The target is the WSC domain of ARB_07870, a protein from the fungus Arthroderma benhamiae. The site of interest spans a few strands and their neighbouring loops, with a mix of aromatic, acidic and small residues.

The target sequence: DYTFDGCYTDTPESRALTSAAFVKENMTIAACSSLCKGYQFFGLEYGTECYCGDTRSNSSMQAPKSECNQPCGGDSSETCGAGYRIAIYKDD

The starting binder, a 116-residue nanobody: QLQLVESGGGLVQAGGSLRLSCTASGSIFSGGWFRQGPGKEREFVAYIPEGFGFTYYADSVKGRFTISRDNAKNTLYLQMNSLKSEDTAVYYCAARGDRGNPKFVWGKGTRVTVSS

Here is the predicted structure of the unmutated complex.
């Protein structure tokens, strides 16, 4: 099971999760969770981007949850990060 | 407004190769290739996010397809090798021109048909 780990900064110079990526116009949190099954972390960014990884980069800094407020492309009742903000979920 | 034009599609026999090009009217911040097969939803194929050195692929194409970019020409490429009939689709380029606009701009698509 995955639980919300936090909202983190994500920049071209330092990506938080780098093992895999998936991009869907109709992305949802559940879709990203399924796509990243087996990874320690998954993260949503820009409403449509899903990133997976087994480590979270130390250079990504925690940001207020309210900054990860962009609606998911596939479910506007959920949020999927934002520009330069990745909403990260951790496998328990 | 960023505009994208794909080219390079066509009819090819299984096992063959094609190279798709996506030429943008301006700089590409991030972008990639998507496809829609008959009766299927549009699916992710390959993507270059902003930043250095990272490329990402759908499992179904990993090892066979290669995404690349030529920033001087504002162009994304998709080299498709070892093509299979399940690769038959309309291939779309999608890109963002700057970090201030989160929505993708989409090309009109280029058709790839892989015959047996």
């Amino acid at each position: 099971d995955y639980t919300f780990d936090g909202c983190y900064t994500d920049t071209p110079e330092s990506r938080a999760l780098t093992s895999a990526a998936f991009v869907k116009e109709n992305m949802t949190i559940a879709a990203c969770s399924s796509l990243c099954k087996g990874y320690q972390f998954f993260g949503l960014e820009y409403g449509t981007e899903c990133y997976c990884g087994d480590t979270r980069s130390n250079s990504s800094m925690q940001a207020p949850k309210s900054e990860c407020n962009q609606p998911c492309g596939g479910d506007s009742s959920e949020t999927c990060g934002a520009g330069y903000r990745i909403a990260i979920y951790k496998d328990d | 407004q960023l505009q994208l034009v794909e080219s390079g599609g066509g009819l090819v026999q299984a096992g063959g190769s094609l190279r798709l090009s996506c030429t943008a009217s301006g700089s590409i911040f991030s972008g990639g290739w998507f496809r829609q097969g008959p009766g299927k939803e549009r699916e992710f194929v390959a993507y270059i996010p902003e930043g250095f050195g990272f490329t990402y692929y759908a499992d179904s194409v990993k090892g066979r397809f290669t995404i690349s970019r030529d920033n001087a020409k504002n162009t994304l490429y998709l080299q498709m090798n070892s093509l299979k009939s399940e690769d038959t689709a309309v291939y779309y380029c999608a890109a963002r021109g700057d970090r201030g606009n989160p929505k993708f701009v989409w090309g009109k698509g280029t058709r790839v048909t892989v015959s047996s």

Residues are numbered sequentially along each chain, not by an antibody scheme. Every structure and binding effect here is computed, and would take experiments to confirm. Each round makes one or more swaps in the current lead, the best design up to that point.

## Round 1: R99N

The binder's R99 becomes asparagine. The starting design has no reliable placement on the target, so the arginine's contacts are unknown. Bottom line on R99N: improved predicted binding, and this variant becomes the current lead.

N99 makes no lasting contact with the target, so its contacts don't explain the gain.

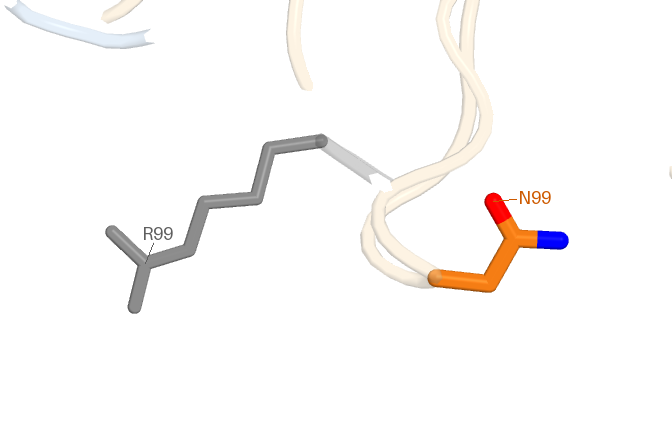
R99N, with the old side chain in gray overlaid on the new pose, the new one in orange, and no target residue (otherwise blue) near enough to draw. Each close-up shows one of several predicted models, with close polar atoms joined by dashes; the text follows the consensus of the predictions, so the two can differ.

## Round 2: Y47N, G51F and R96Q

Three binder residues change together. Y47 rests against target V23 and E49, hydrogen bonding to the latter, and G51 grazes target P12. R96 lies against target Y46, hydrogen bonds to its backbone and to T48, and forms a salt bridge with E49. The triple variant probably binds less strongly, by the prediction, and is dropped.

It has no dependable pose. Losing two well-connected side chains is a plausible cause, though the swaps can't be judged separately.

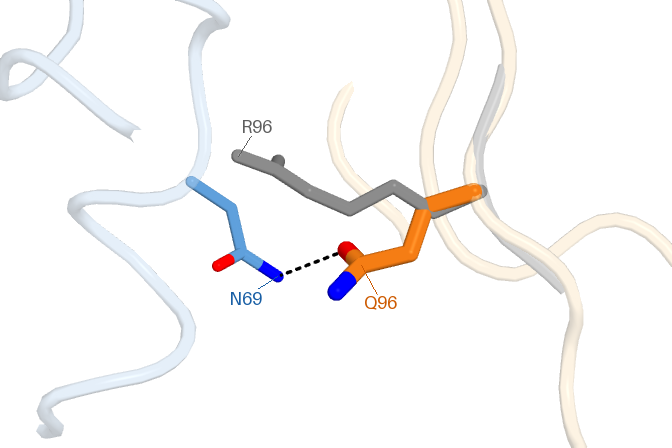
R96Q near target N69, with the old binder overlaid on the new pose.

## Round 3: I28L, G51F and N101S

G51F now comes with I28L and N101S. In the lead, I28 has no steady partner, while G51 and N101 only brush target P12 and Y46, respectively. Evaluated for their effect on binding, the swaps get a favorable computed call, and all three carry forward.

The binder shifts. F51 meets target Y84, F54 meets target P12, P102 reaches target G73, and Y56 hydrogen bonds to target R15. Binder F29 leaves Y84, and target E49 loses its hydrogen bond to Y47 and salt bridge to R96. With L28 and S101 making no steady contact, the new aromatic pairing is a tempting explanation, but this round doesn't isolate it.

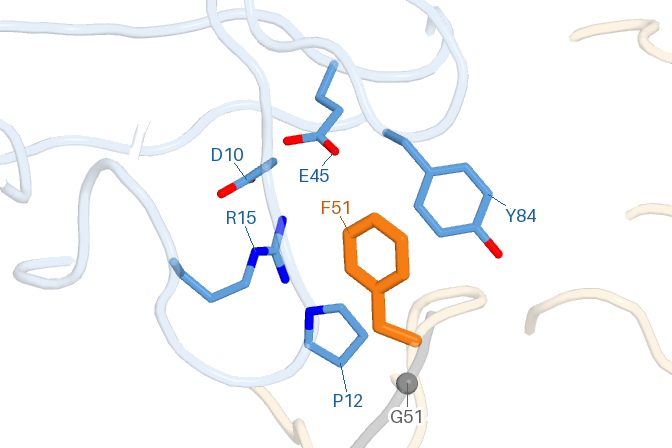
G51F among target D10, P12, R15, E45 and Y84.

## Round 4: S30P and F52A

Binder S30, which skims target Y46, becomes proline, and F52, which skims target P12, becomes alanine. Under this variant, interaction with the target is predicted to be strongly favored. It becomes the current lead.

P30 settles against target Y46, and A52 has no regular contact. Binder Y47 regains its hydrogen bond to target E49, and F51 adds target T11. Proline may stiffen its loop, and removing a bulky ring may let its neighbours seat better. Either or both could matter.

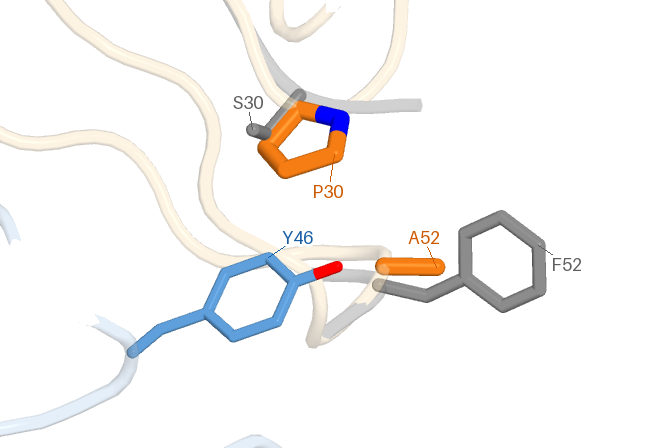
F52A and S30P, with target Y46.

## Round 5: F51L, R96K and F104Q

Binder F51 nestles among target D10, T11, P12, R15 and Y84, and R96 holds target Y46. F104 lies over target V23, E25 and T48, with a backbone hydrogen bond to E25. Put simply, changing them to leucine, lysine and glutamine is expected to make this binder stick far less tightly.

No trustworthy pose emerges. Leucine keeps the hydrophobicity and lysine the charge, so shape may matter too, but the loss of the F104 ring could equally be responsible.

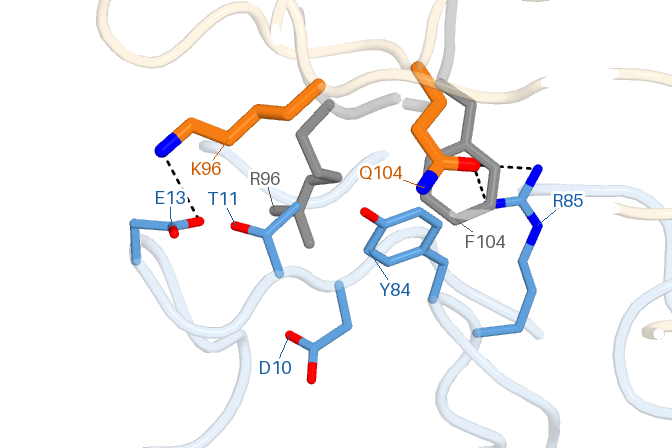
F104Q and R96K near target D10, T11, E13, Y84 and R85, with the old binder overlaid on the new pose.

## Round 6: E50F

Phenylalanine replaces binder E50, which touches target G83 and Y84 and hydrogen bonds to the Y84 backbone. The prediction marks E50F as affinity-lowering, so the lead stays.

F50 still touches both residues, adds target Y46, and makes a backbone hydrogen bond to target E49. But the bond to Y84 is gone, and binder Y47 loses its hold on E49. Extra hydrophobic contact apparently doesn't repay those losses.

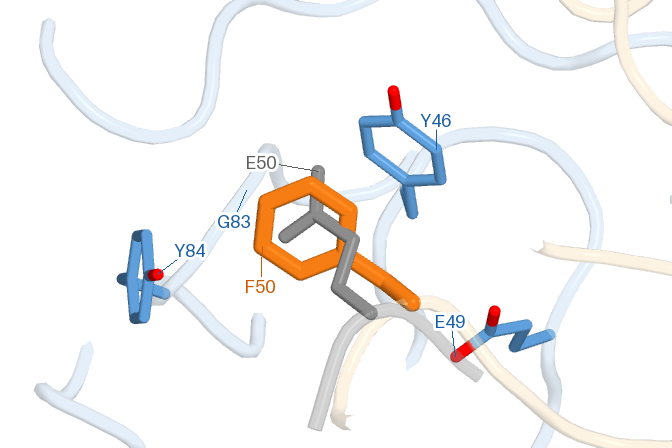
E50F with target Y46, E49, G83 and Y84.

## Round 7: F29G

Binder F29, which has no steady target contact in the lead, is cut back to glycine. The F29G variant probably binds much less strongly, as modelled.

G29 has no steady contact either, and the binder adopts a different pose. Direct contacts don't account for this. The ring may support its own loop, which glycine would leave more flexible.

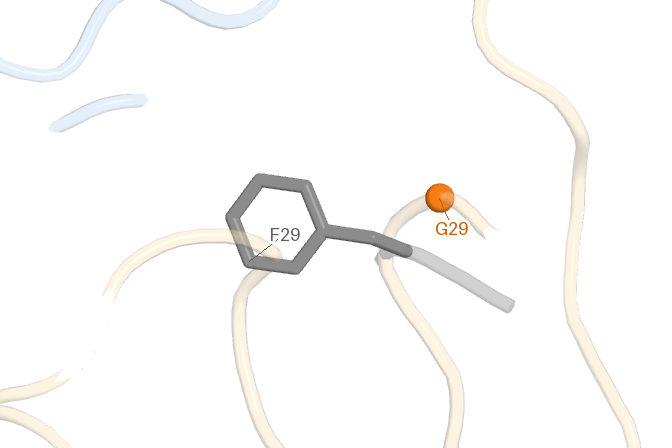
F29G, with the old binder overlaid on the new pose and no target residue close enough to show.

## Round 8: R96S

Serine replaces binder R96, which leans on target Y46 and hydrogen bonds to its backbone. Evaluated for its effect on binding, R96S gets a strongly unfavorable prediction.

S96 hardly reaches Y46. Hydrogen bonds from binder E50 to target Y84 and from binder G100 to target Q70 also disappear. A new salt bridge from E41 to target K24, and packing between Y56 and target R15, don't compensate. Arginine's long reach to the target backbone likely steadies the surrounding interface.

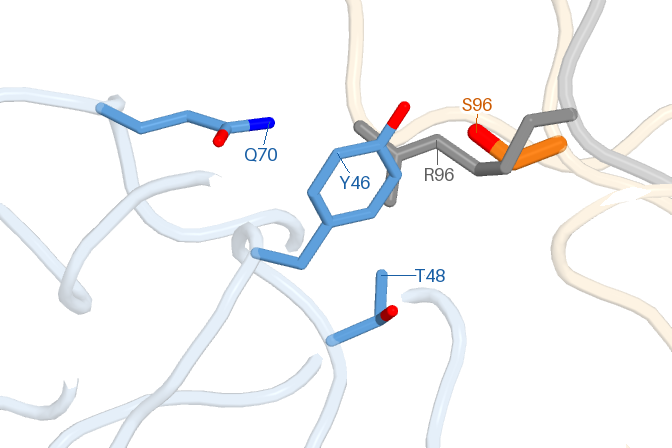
R96S with target Y46, T48 and Q70.

## Round 9: F51G

Binder F51 returns to glycine, removing the ring that sits between target Y84 and the loop residues D10, T11, P12 and R15. Under F51G, interaction with the target is predicted to be heavily disfavored.

The binder can no longer be placed with confidence. As a single swap, this shows how much the lead depends on F51, probably because the ring bridges two target loops.

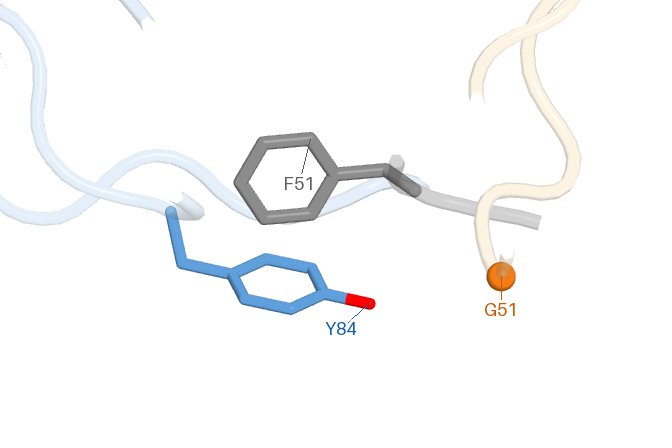
F51G near target Y84, with the old binder overlaid on the new pose.

## Round 10: P102Y

Binder P102, which sits against target G47 and G73, becomes tyrosine. Put simply, P102Y is expected to make the binder stick less tightly.

Y102 contacts target Q70 and P71 instead, hydrogen bonding to Q70. Meanwhile, binder G100 loses its own bond to Q70, and F104 leaves target T48. Glycines let a partner come close to the backbone, and compact proline seems to suit that surface better.

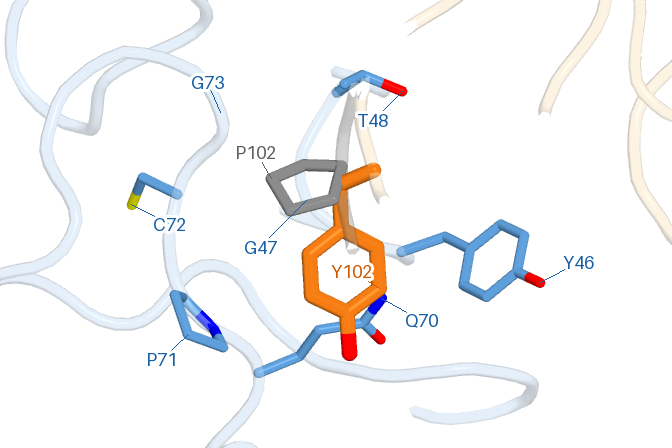
P102Y with target Y46, G47, T48, Q70, P71, C72 and G73.

## Round 11: P30A

Alanine replaces binder P30, which rests on target Y46. The prediction marks P30A as roughly affinity-preserving, and the lead keeps its proline.

A30 makes no steady contact, but neighbouring F29 moves against target Y46 and Y84. That may offset two costs at target E49: the hydrogen bond from binder Y47 is lost, and the like charge of binder E50 comes close. Proline itself looks dispensable here.

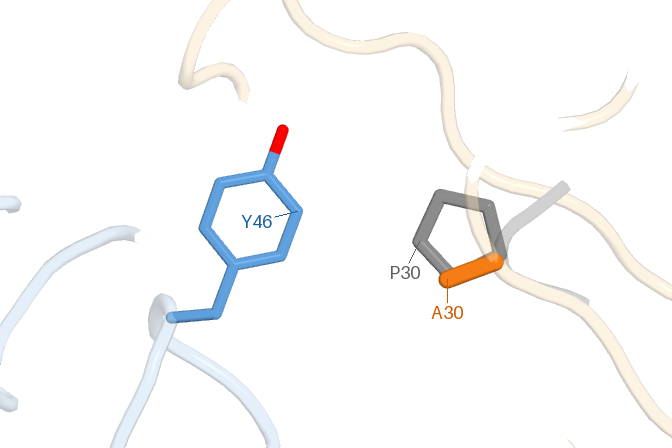
P30A beside target Y46.

## Round 12: Y56L and F104H

Binder Y56, which hydrogen bonds to target R15 and touches target A21 and Y51, becomes leucine. F104, over target V23, E25 and T48, becomes histidine. Bottom line on this pair: far poorer predicted binding.

The binder sits differently, with L56 against target E67 and R85, and H104 against target P12 and Y84, hydrogen bonding to Y84. The original rings probably help hold it on the strands, though their shares can't be separated.

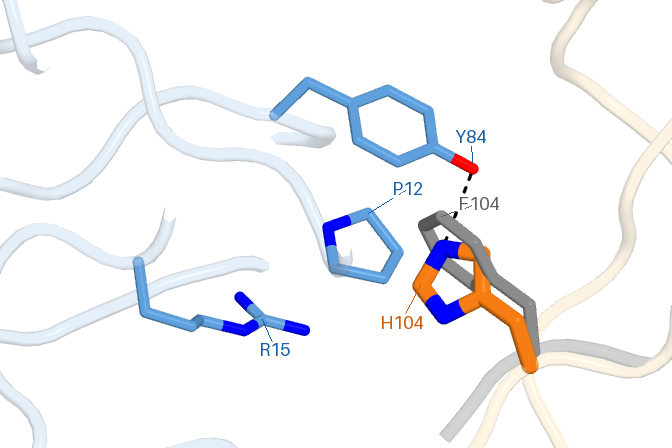
F104H near target P12, R15 and Y84, with the old binder overlaid on the new pose.

## Round 13: P30S and N99Y

Both binder positions border target Y46, with P30 pressed against it and N99 just grazing it. The variant with serine and tyrosine there probably binds far less strongly, according to the computation.

Y99 makes a backbone hydrogen bond to Y46, while S30 has no lasting contact. Binder F51 adds target Y46 and G83, and A52 reaches target P12. However, Y47 lets go of target E49, and E50 loses its bond to target Y84. Those losses may outweigh the gains, but neither swap can be blamed alone.

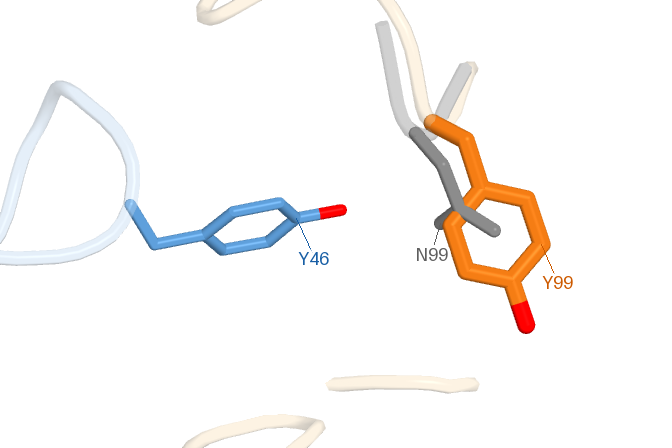
N99Y beside target Y46.

## Round 14: Y47P

Proline replaces binder Y47, which contacts target V23 and E49 and hydrogen bonds to E49. Evaluated for its effect on binding, Y47P gets a sharply unfavorable computed call.

No reliable pose remains. Proline removes both ring and hydroxyl, and may also distort the nanobody's framework strand.

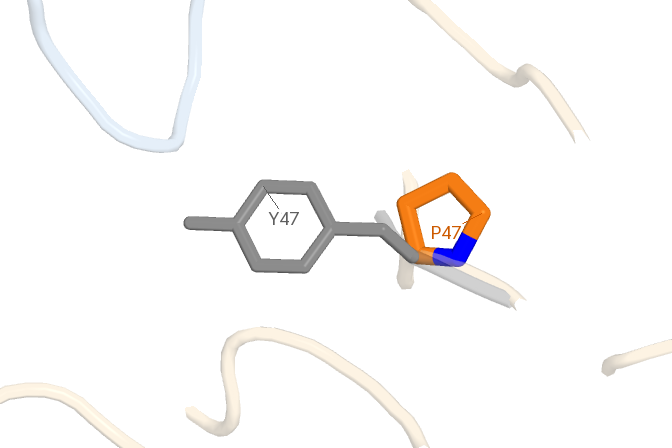
Y47P, with the old binder overlaid on the new pose and no target residue within drawing range.

## Round 15: F51G, G97A and N99Y

Binder F51, seated among target D10, T11, P12, R15 and Y84, again becomes glycine. G97, with no steady partner, becomes alanine, and N99, at the edge of target Y46, becomes tyrosine. Under this variant, interaction is predicted to be disfavored.

G51 makes a backbone hydrogen bond to target Y84, while E50 loses its bond there. A97 has no regular contact, and Y99 lies against target Y46 with a backbone hydrogen bond. The drop is smaller than for F51G alone, so the added swaps seem to cushion it, perhaps through Y99.

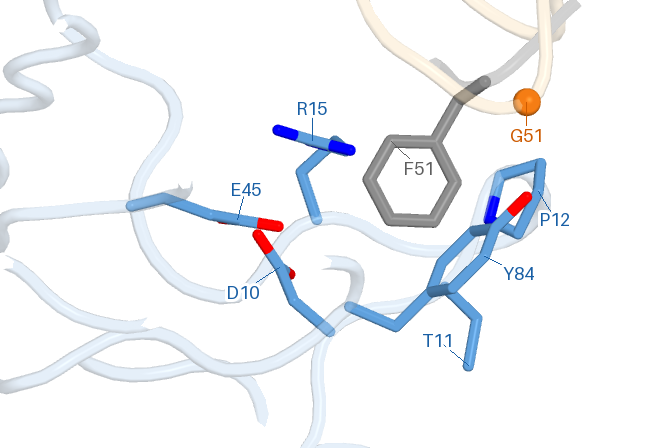
F51G with target D10, T11, P12, R15, E45 and Y84.

## Round 16: E50V, S101T and F104H

Valine replaces binder E50, the partner of target G83 and Y84. Threonine replaces S101, which brushes target Q70, and histidine replaces F104, over target V23, E25 and T48. Put simply, these swaps are predicted to make the binder stick much less tightly.

The pose is too uncertain to read. Changes at 50 and 104 are the likelier causes, given their contacts in the lead, but none is isolated.

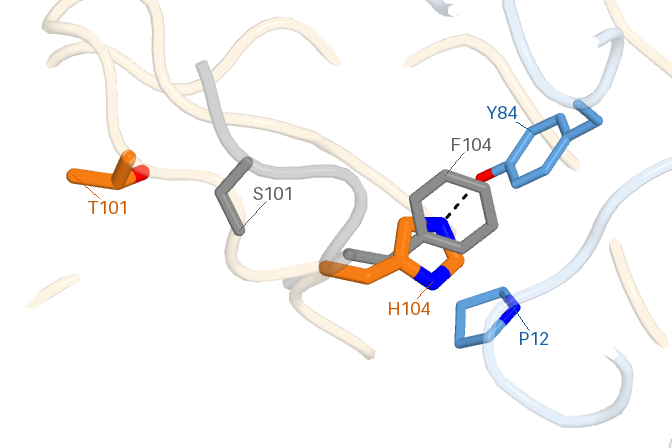
F104H and S101T near target P12 and Y84, with the old binder overlaid on the new pose.

## What this target wants

The best design is the lead from round 4, carrying I28L, S30P, G51F, F52A, R99N and N101S. It has a confidently modelled interface and is predicted to bind far better than the start.

Its sequence: QLQLVESGGGLVQAGGSLRLSCTASGSLFPGGWFRQGPGKEREFVAYIPEFAGFTYYADSVKGRFTISRDNAKNTLYLQMNSLKSEDTAVYYCAARGDNGSPKFVWGKGTRVTVSS

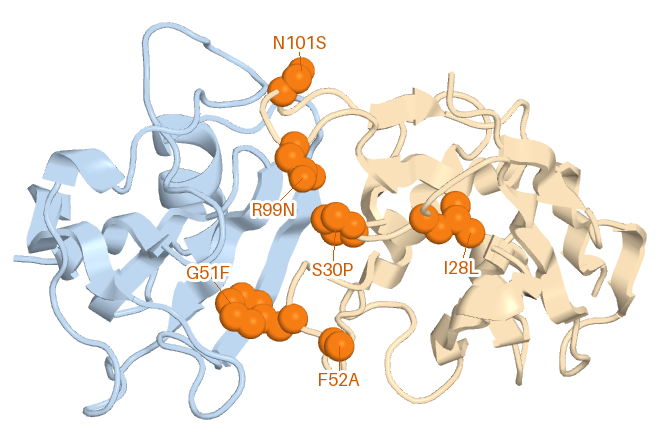
The final complex, with the target in pale blue, the binder in pale orange, and side chains changed from the start as orange spheres.

The predictions favor a binder with phenylalanine at 51, between target P12 and Y84, and arginine at 96, reaching the backbone of target Y46. They also prefer tyrosine at 47 for target V23 and E49, glutamate at 50 for the backbone of target Y84, and compact proline at 102 against the target's glycines. Single swaps support each choice. Binder Y56 and F104 look valuable as aromatic contacts too, though they change only in combinations.

Position 30 accepts proline or alanine, while F29 is worth keeping despite having no steady target contact. The predictions argue against glycine at 29 or 51, proline at 47, serine at 96, and bulky rings at 50 or 102, which gain new contacts at the cost of existing hydrogen bonds.